Interviewer: The target is the PEP-utilising enzyme mobile domain-containing protein from Actinomycetes: MNQSNDALPRAGAPDHRVRVLLSPDFDAVEPDEILVAPTTDPSWSSVMFISAALVVDIGSALSHAAVLARELGLPCVVNTRSGTRDLRTGDLVRVDGDAGTVTVLQRA

The starting antibody Fv, numbered sequentially along each chain, is: VH: EVQLVQSGAEVKKPGSSVKVSCKASGGIFRTQIISWVRQAPGQGLEWMGGILPVLGLLNYAQKFQGRVTITADESTSTAYMELSSLRSEDTAVYYCARLGARGPGIIDSWGQGTLVTVSS VL: NFMLTQPHSVSESPGKTVTISCTRSSGSSSFKLLYWYQQRPGSAPTTVIYRGDKRPSGVPDRFSGSIDSSSNSASLTISGLKTEDEADYYCQSLDASILYSVFGGGTKLTVL

The predicted pose of the binder on its target:
């Protein structure tokens, strides 16, 4: 349920619904969702811009995900390894970017 | 709250240029979408272009391509719109507007408008 | 490359409910980034709905927005109409690039 992963030094987002994406699909997202992805690159920028937080399976403090999240002021948890498998679209979660945790509050 | 304050009204001759400023306060300027919108007398709102500094994105409406230049100065939190080769039909109120794209605390706001009058 | 179509005018009596439509020409699915603006004569526009159905702080809850993806349309609904609601109303949509934008032609609301 709770995972402690590599944390970034910004406060977490309020409770929001998860959106699991394996590729950048702007049409599949709603504003203020928690974006859960395997990794990101510049093609994800518009999806990330409307997200409330970012959770990625693969990444470090120097990855595209972490650098862009910091520039956008997004809470970000990197290196969850299995976030895209463990979380489901529609889950209600709390992301704490400082602690590096994603807490599932309600399953979809 | 983001407040947007624009430069004052201008009277211009045909063929000249105008540069309107839009100073943002509140929020983090580089993560805001600043759009430029004009409204001719008695007409609707017309989008001219927009800028998002954090992503280095800049787009113009096709109608204004080649005549409009939109820039941003992050050090002063100010966006600019310059329209060249002015004609009488460019007489309008020019607005800057911030568009919120995410999260609680996003504030959508409009500048007060800048009247540009083009007359001979 | 799309257009937003609004009725030119609508009218309704104080206390009643009005709905203003905004219909997108075919081919786009980015309608979820839709905004509604109110503009009173001589004033700058103000945002009354952002991202389809959300109200900024200070906007009365009698203003509501909705999106019907199956008909490529959005609606602004104003209940309990007041005379101060008399204004021009514009919808705006951004496309997937988040910077390209289109405005509807505007709707004049008269409260009689």

Designer: All structures and binding changes here are computed predictions, not laboratory measurements.

Interviewer: Heavy L52 rests against target F49, while light R51 touches target P31 and forms a salt bridge with D32. Can I order heavy L52R + light R51K without worrying about losing binding?

Designer: No, predicted binding drops sharply. No reliable pose emerges, so contacts cannot explain the loss or say which mutation is responsible.

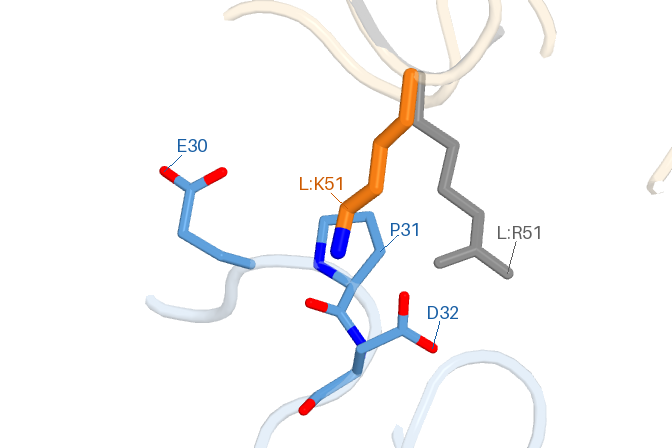
Light R51K overlaid on the lead's pose, with the old side chain gray, the new one orange, and target E30, P31 and D32 blue. Here and below, any dashes link polar atoms that lie close in one sampled model; the description keeps to bonds found in a majority of the models.

Interviewer: Heavy L55 touches target S45 and L68, and heavy A101 touches target F49. In which direction does heavy L55N + A101V push binding?

Designer: Downward, in the prediction. V101 keeps the F49 contact, but N55 has no stable partner, and light-chain contacts with target F26 and D27 are lost. Asparagine may be too polar to replace leucine here.

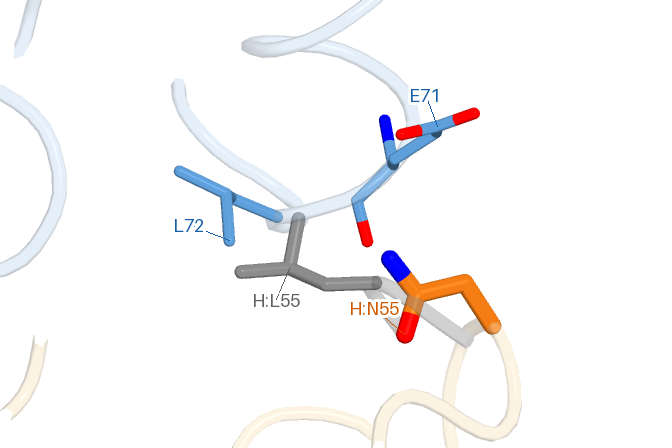
Heavy L55N near target E71 and L72, with the lead overlaid on the new pose.

Interviewer: Heavy T31 lies against target L72. Is heavy T31R expected to enhance or reduce affinity?

Designer: It is expected to enhance it, and this mutant becomes the current lead. Arginine keeps the L72 contact and hydrogen-bonds to the backbone of target R70 and E71, probably reaching carbonyls that threonine cannot.

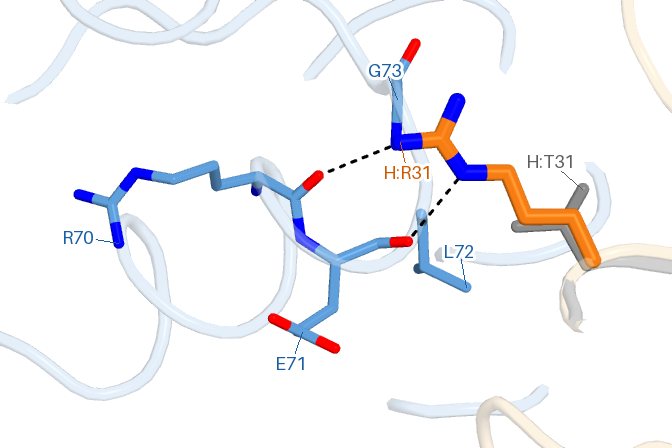
Heavy T31R beside target R70, E71 and L72.

Interviewer: Heavy L55 now touches target S45, F49, L68 and L72. Heavy R102 touches target F49 and L74 and hydrogen-bonds to the L72 backbone. Can I safely order heavy L55I + R102T?

Designer: No, predicted binding falls steeply. I55 retains only target L68, while T102 touches target I50 and loses the backbone bond. Either loss could matter.

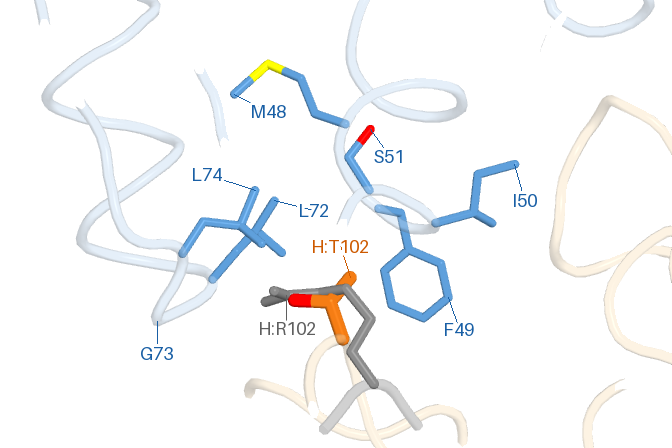
Heavy R102T with target F49, I50, L72 and L74.

Interviewer: Light L33 sits against target P31, and light S97 grazes target S46. Which way does light L33F + S97E push binding?

Designer: Upward, as modelled, so both join the current lead. F33 spans target P31 and I50, while E97 lies against target F26 and S46. The larger side chains may fill the interface better, though neither can be credited alone.

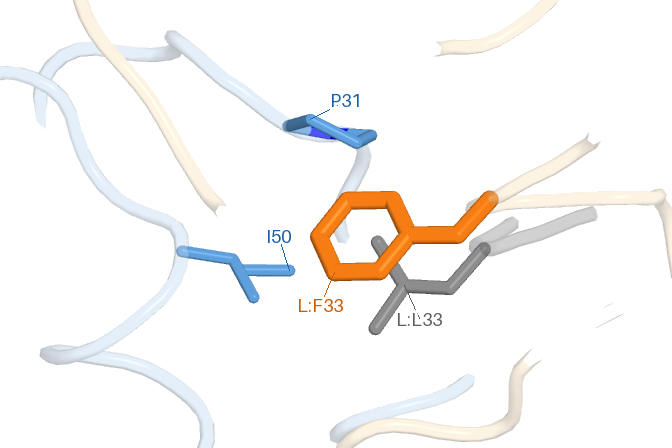
Light L33F beside target P31 and I50.

Interviewer: Heavy L55 contacts target S45 and F49, while light A96 only brushes target F26 and S46. Should heavy L55Y + light A96F enhance or reduce affinity?

Designer: A large reduction is expected. There is no dependable pose to inspect, so crowding by the aromatic rings is only a guess.

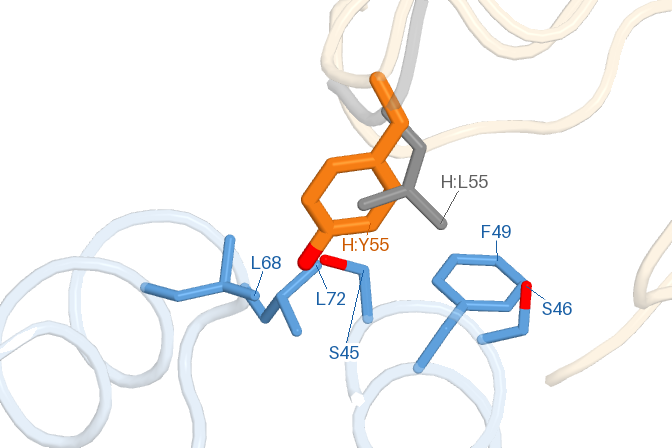
Heavy L55Y overlaid on the lead's pose near target S45, F49 and L68.

Interviewer: Heavy L52 touches target F49, and heavy I106 has no consistent target partner. Can I order heavy L52V + I106N without risking binding?

Designer: No, binding is predicted to fall a long way, with no trustworthy pose to show why. Valine may be too short for F49, or asparagine may unsettle CDR-H3.

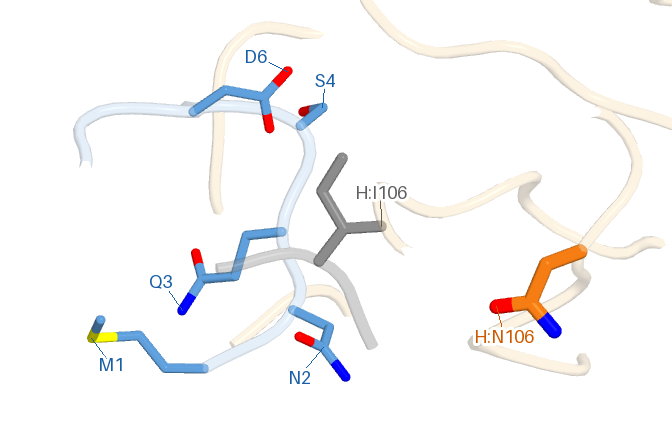
Heavy I106N overlaid on the lead's pose near target M1, N2 and Q3.

Interviewer: Heavy R31 bonds to the backbone of target R70 and E71 and touches L72. Where does heavy R31S take binding?

Designer: Far downward, by prediction. The pose shifts, and serine keeps only the E71 backbone bond. That supports the idea that arginine's reach matters here.

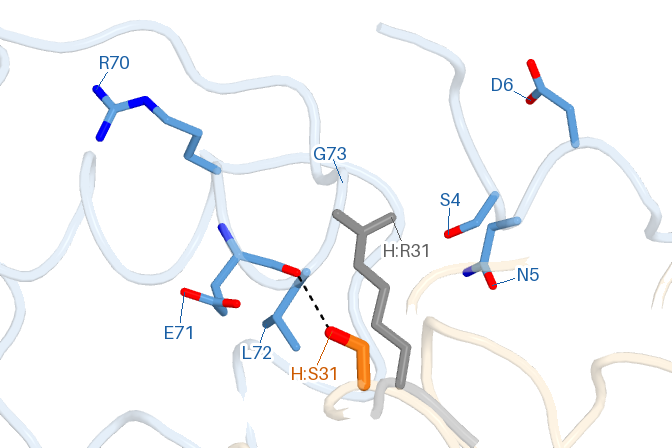
Heavy R31S with target R70, E71 and L72.

Interviewer: Neither heavy I107 nor light Y50, a framework residue, steadily contacts the target. Is heavy I107N + light Y50S expected to enhance or reduce affinity?

Designer: It is expected to do neither, so the current lead stays. The new residues also lack target partners, which probably explains the tolerance.

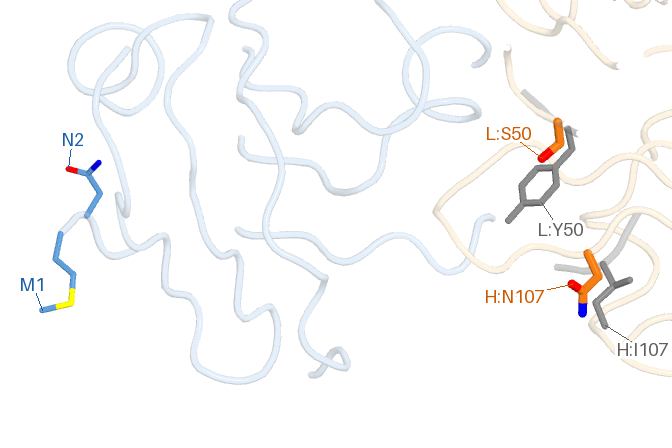
Heavy I107N + light Y50S with target M1 and N2.

Interviewer: Heavy F29 has no lasting target contact, whereas heavy R31 engages target R70, E71 and L72. Can I order heavy F29D + R31G and keep binding?

Designer: No, a large loss is predicted. G31 loses the backbone bonds and merely skims target F49, while D29 finds no partner. Losing arginine probably hurts again, though aspartate could also disturb CDR-H1.

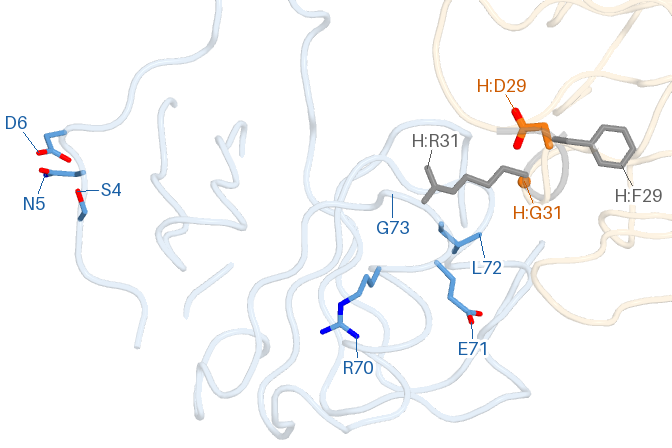
Heavy F29D + R31G with target R70, E71 and L72.

Interviewer: Heavy G105, in CDR-H3, makes no regular target contact. In which direction does heavy G105S push binding?

Designer: Nowhere; predicted binding stays put, as does the current lead. Serine also stays off the target, and the loop apparently has room for it.

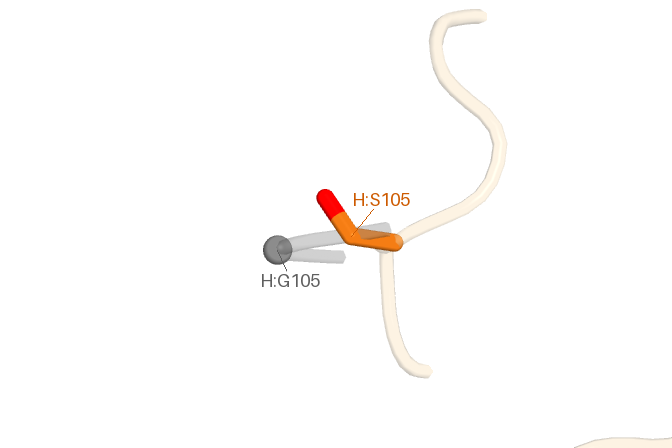
Heavy G105S, with the lead overlaid on the new pose and no target residue close enough to show.

Interviewer: Light R51 forms a salt bridge with target D32. Should light R51N enhance or reduce affinity?

Designer: It is expected to reduce it. Asparagine touches target P31, but being short and neutral it cannot replace the charge pair, which is the likely cost.

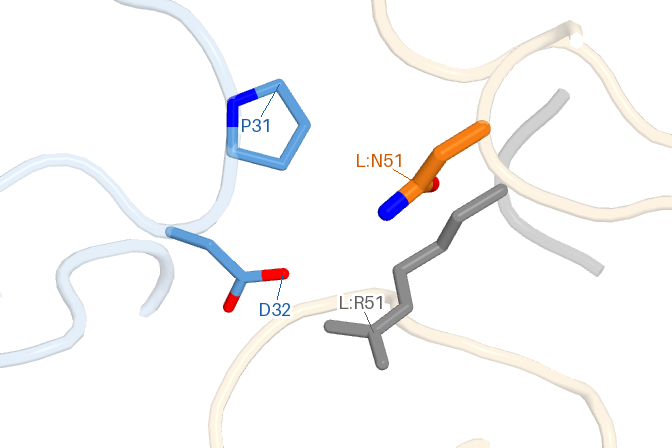
Light R51N beside target P31 and D32.

Interviewer: Heavy L52 leans on target F49. Can I order heavy L52W without concern?

Designer: No, modelled binding drops greatly. Tryptophan reaches target S45, F49 and L72, but the pose moves and heavy V54 and L55 lose contacts. Its bulk seems to pry those neighbours away.

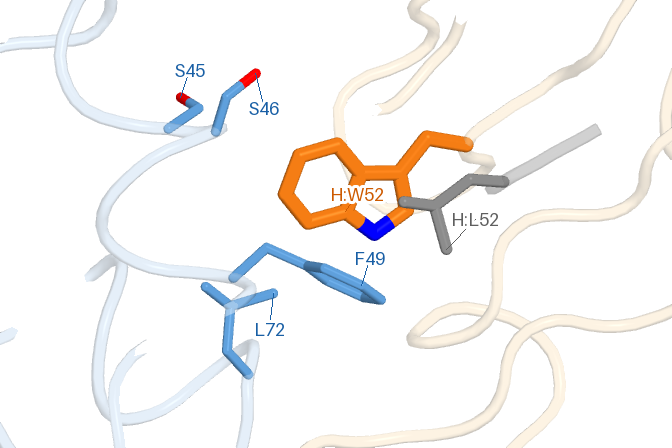
Heavy L52W among target S45, F49 and L72.

Interviewer: Light Y50 has no settled target partner. Which way does light Y50D move binding?

Designer: Neither way appreciably, in the prediction, so the current lead stands. Aspartate has no partner either, suggesting that this position contributes little to the interface.

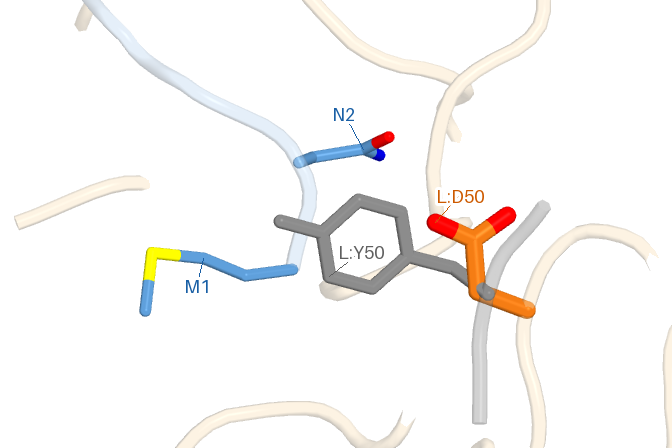
Light Y50D with target M1 and N2.

Interviewer: Heavy G105 sits clear of the target, and light A96 grazes target F26 and S46. Is heavy G105T + light A96L expected to enhance or reduce affinity?

Designer: Enhancement is expected, and both enter the current lead. T105 stays off the target, while L96 settles against target S46 and F49. The pose shifts, bringing heavy V54 and R102 onto F49 too. Leucine plausibly helps enclose that ring, but threonine may contribute through loop shape.

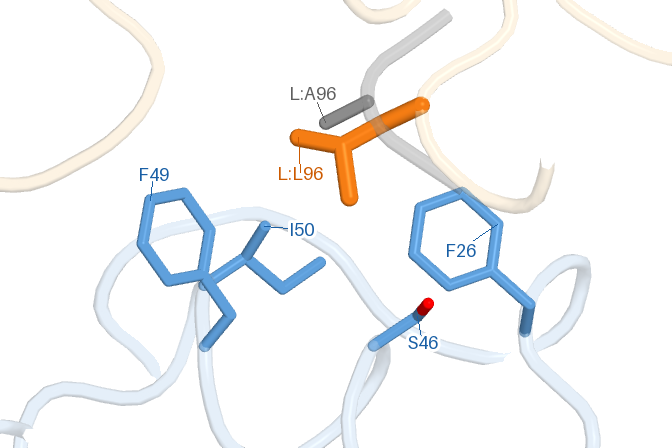
Light A96L with target F26, S46, F49 and I50.

Interviewer: Heavy L52 meets target F49. Light K32 touches target F26 and hydrogen-bonds to the backbone of F26 and V29. Can I safely order heavy L52W + light K32H?

Designer: No, predicted binding is far weaker, with no credible pose. Tryptophan is already costly alone, so histidine's effect remains unknown.

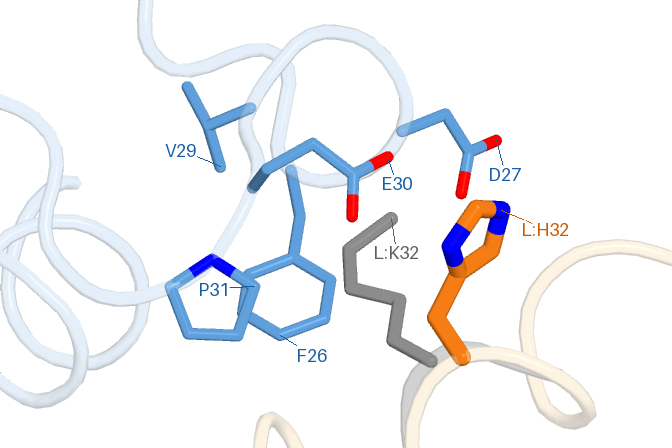
Light K32H overlaid on the lead's pose near target F26, D27 and V29.

Interviewer: Heavy R30 forms a salt bridge with target E71, and light L96 touches target S46 and F49. Where does heavy R30Y + light L96E push binding?

Designer: Steeply downward, as computed. Y30 trades the salt bridge for a hydrogen bond to E71, and E96 loses hold of the target. Both the lost charge pair and the lost hydrophobic packing may contribute.

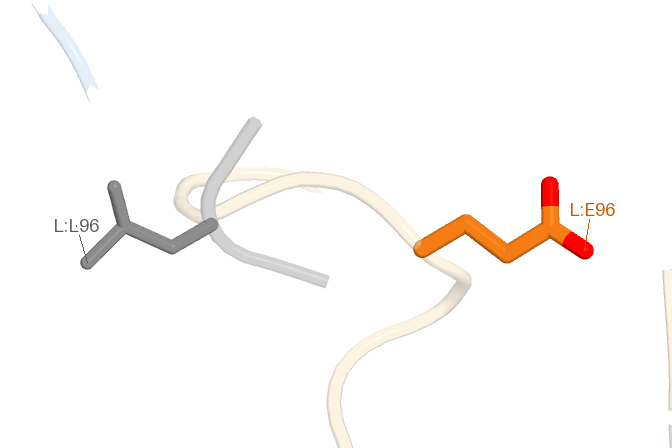
Light L96E, with the lead overlaid on the new pose and no target residue close enough to show.

Interviewer: Which design ranks highest overall?

Designer: The one carrying heavy T31R + G105T and light L33F + A96L + S97E, which is predicted to bind far better than the start: VH: EVQLVQSGAEVKKPGSSVKVSCKASGGIFRRQIISWVRQAPGQGLEWMGGILPVLGLLNYAQKFQGRVTITADESTSTAYMELSSLRSEDTAVYYCARLGARGPTIIDSWGQGTLVTVSS VL: NFMLTQPHSVSESPGKTVTISCTRSSGSSSFKFLYWYQQRPGSAPTTVIYRGDKRPSGVPDRFSGSIDSSSNSASLTISGLKTEDEADYYCQSLDLEILYSVFGGGTKLTVL

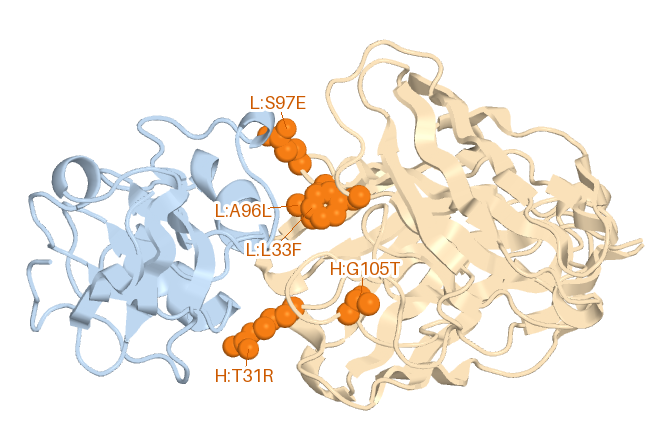
The final complex, with the target pale blue, the binder pale orange and side chains that differ from the start as orange spheres.

Interviewer: What does this target want from a binder?

Designer: The predictions favor aliphatic side chains around target F49, supplied by heavy I33, L52, V54 and L55 and light L96, with aromatic light F33 against target F26, P31 and I50.

Around that core, they favor long, positively charged side chains. Heavy R30 and light R51 pair with target E71 and D32 respectively, while heavy R31, heavy R102 and light K32 hydrogen-bond to the target's backbone. Single mutations support heavy R31, heavy L52 and light R51 most directly.

They argue against small residues at heavy 31, tryptophan at heavy 52 and losing the salt bridge at light 51. Replacing heavy L55, or putting phenylalanine or glutamate at light 96, also looks risky, though that evidence comes only from paired mutations.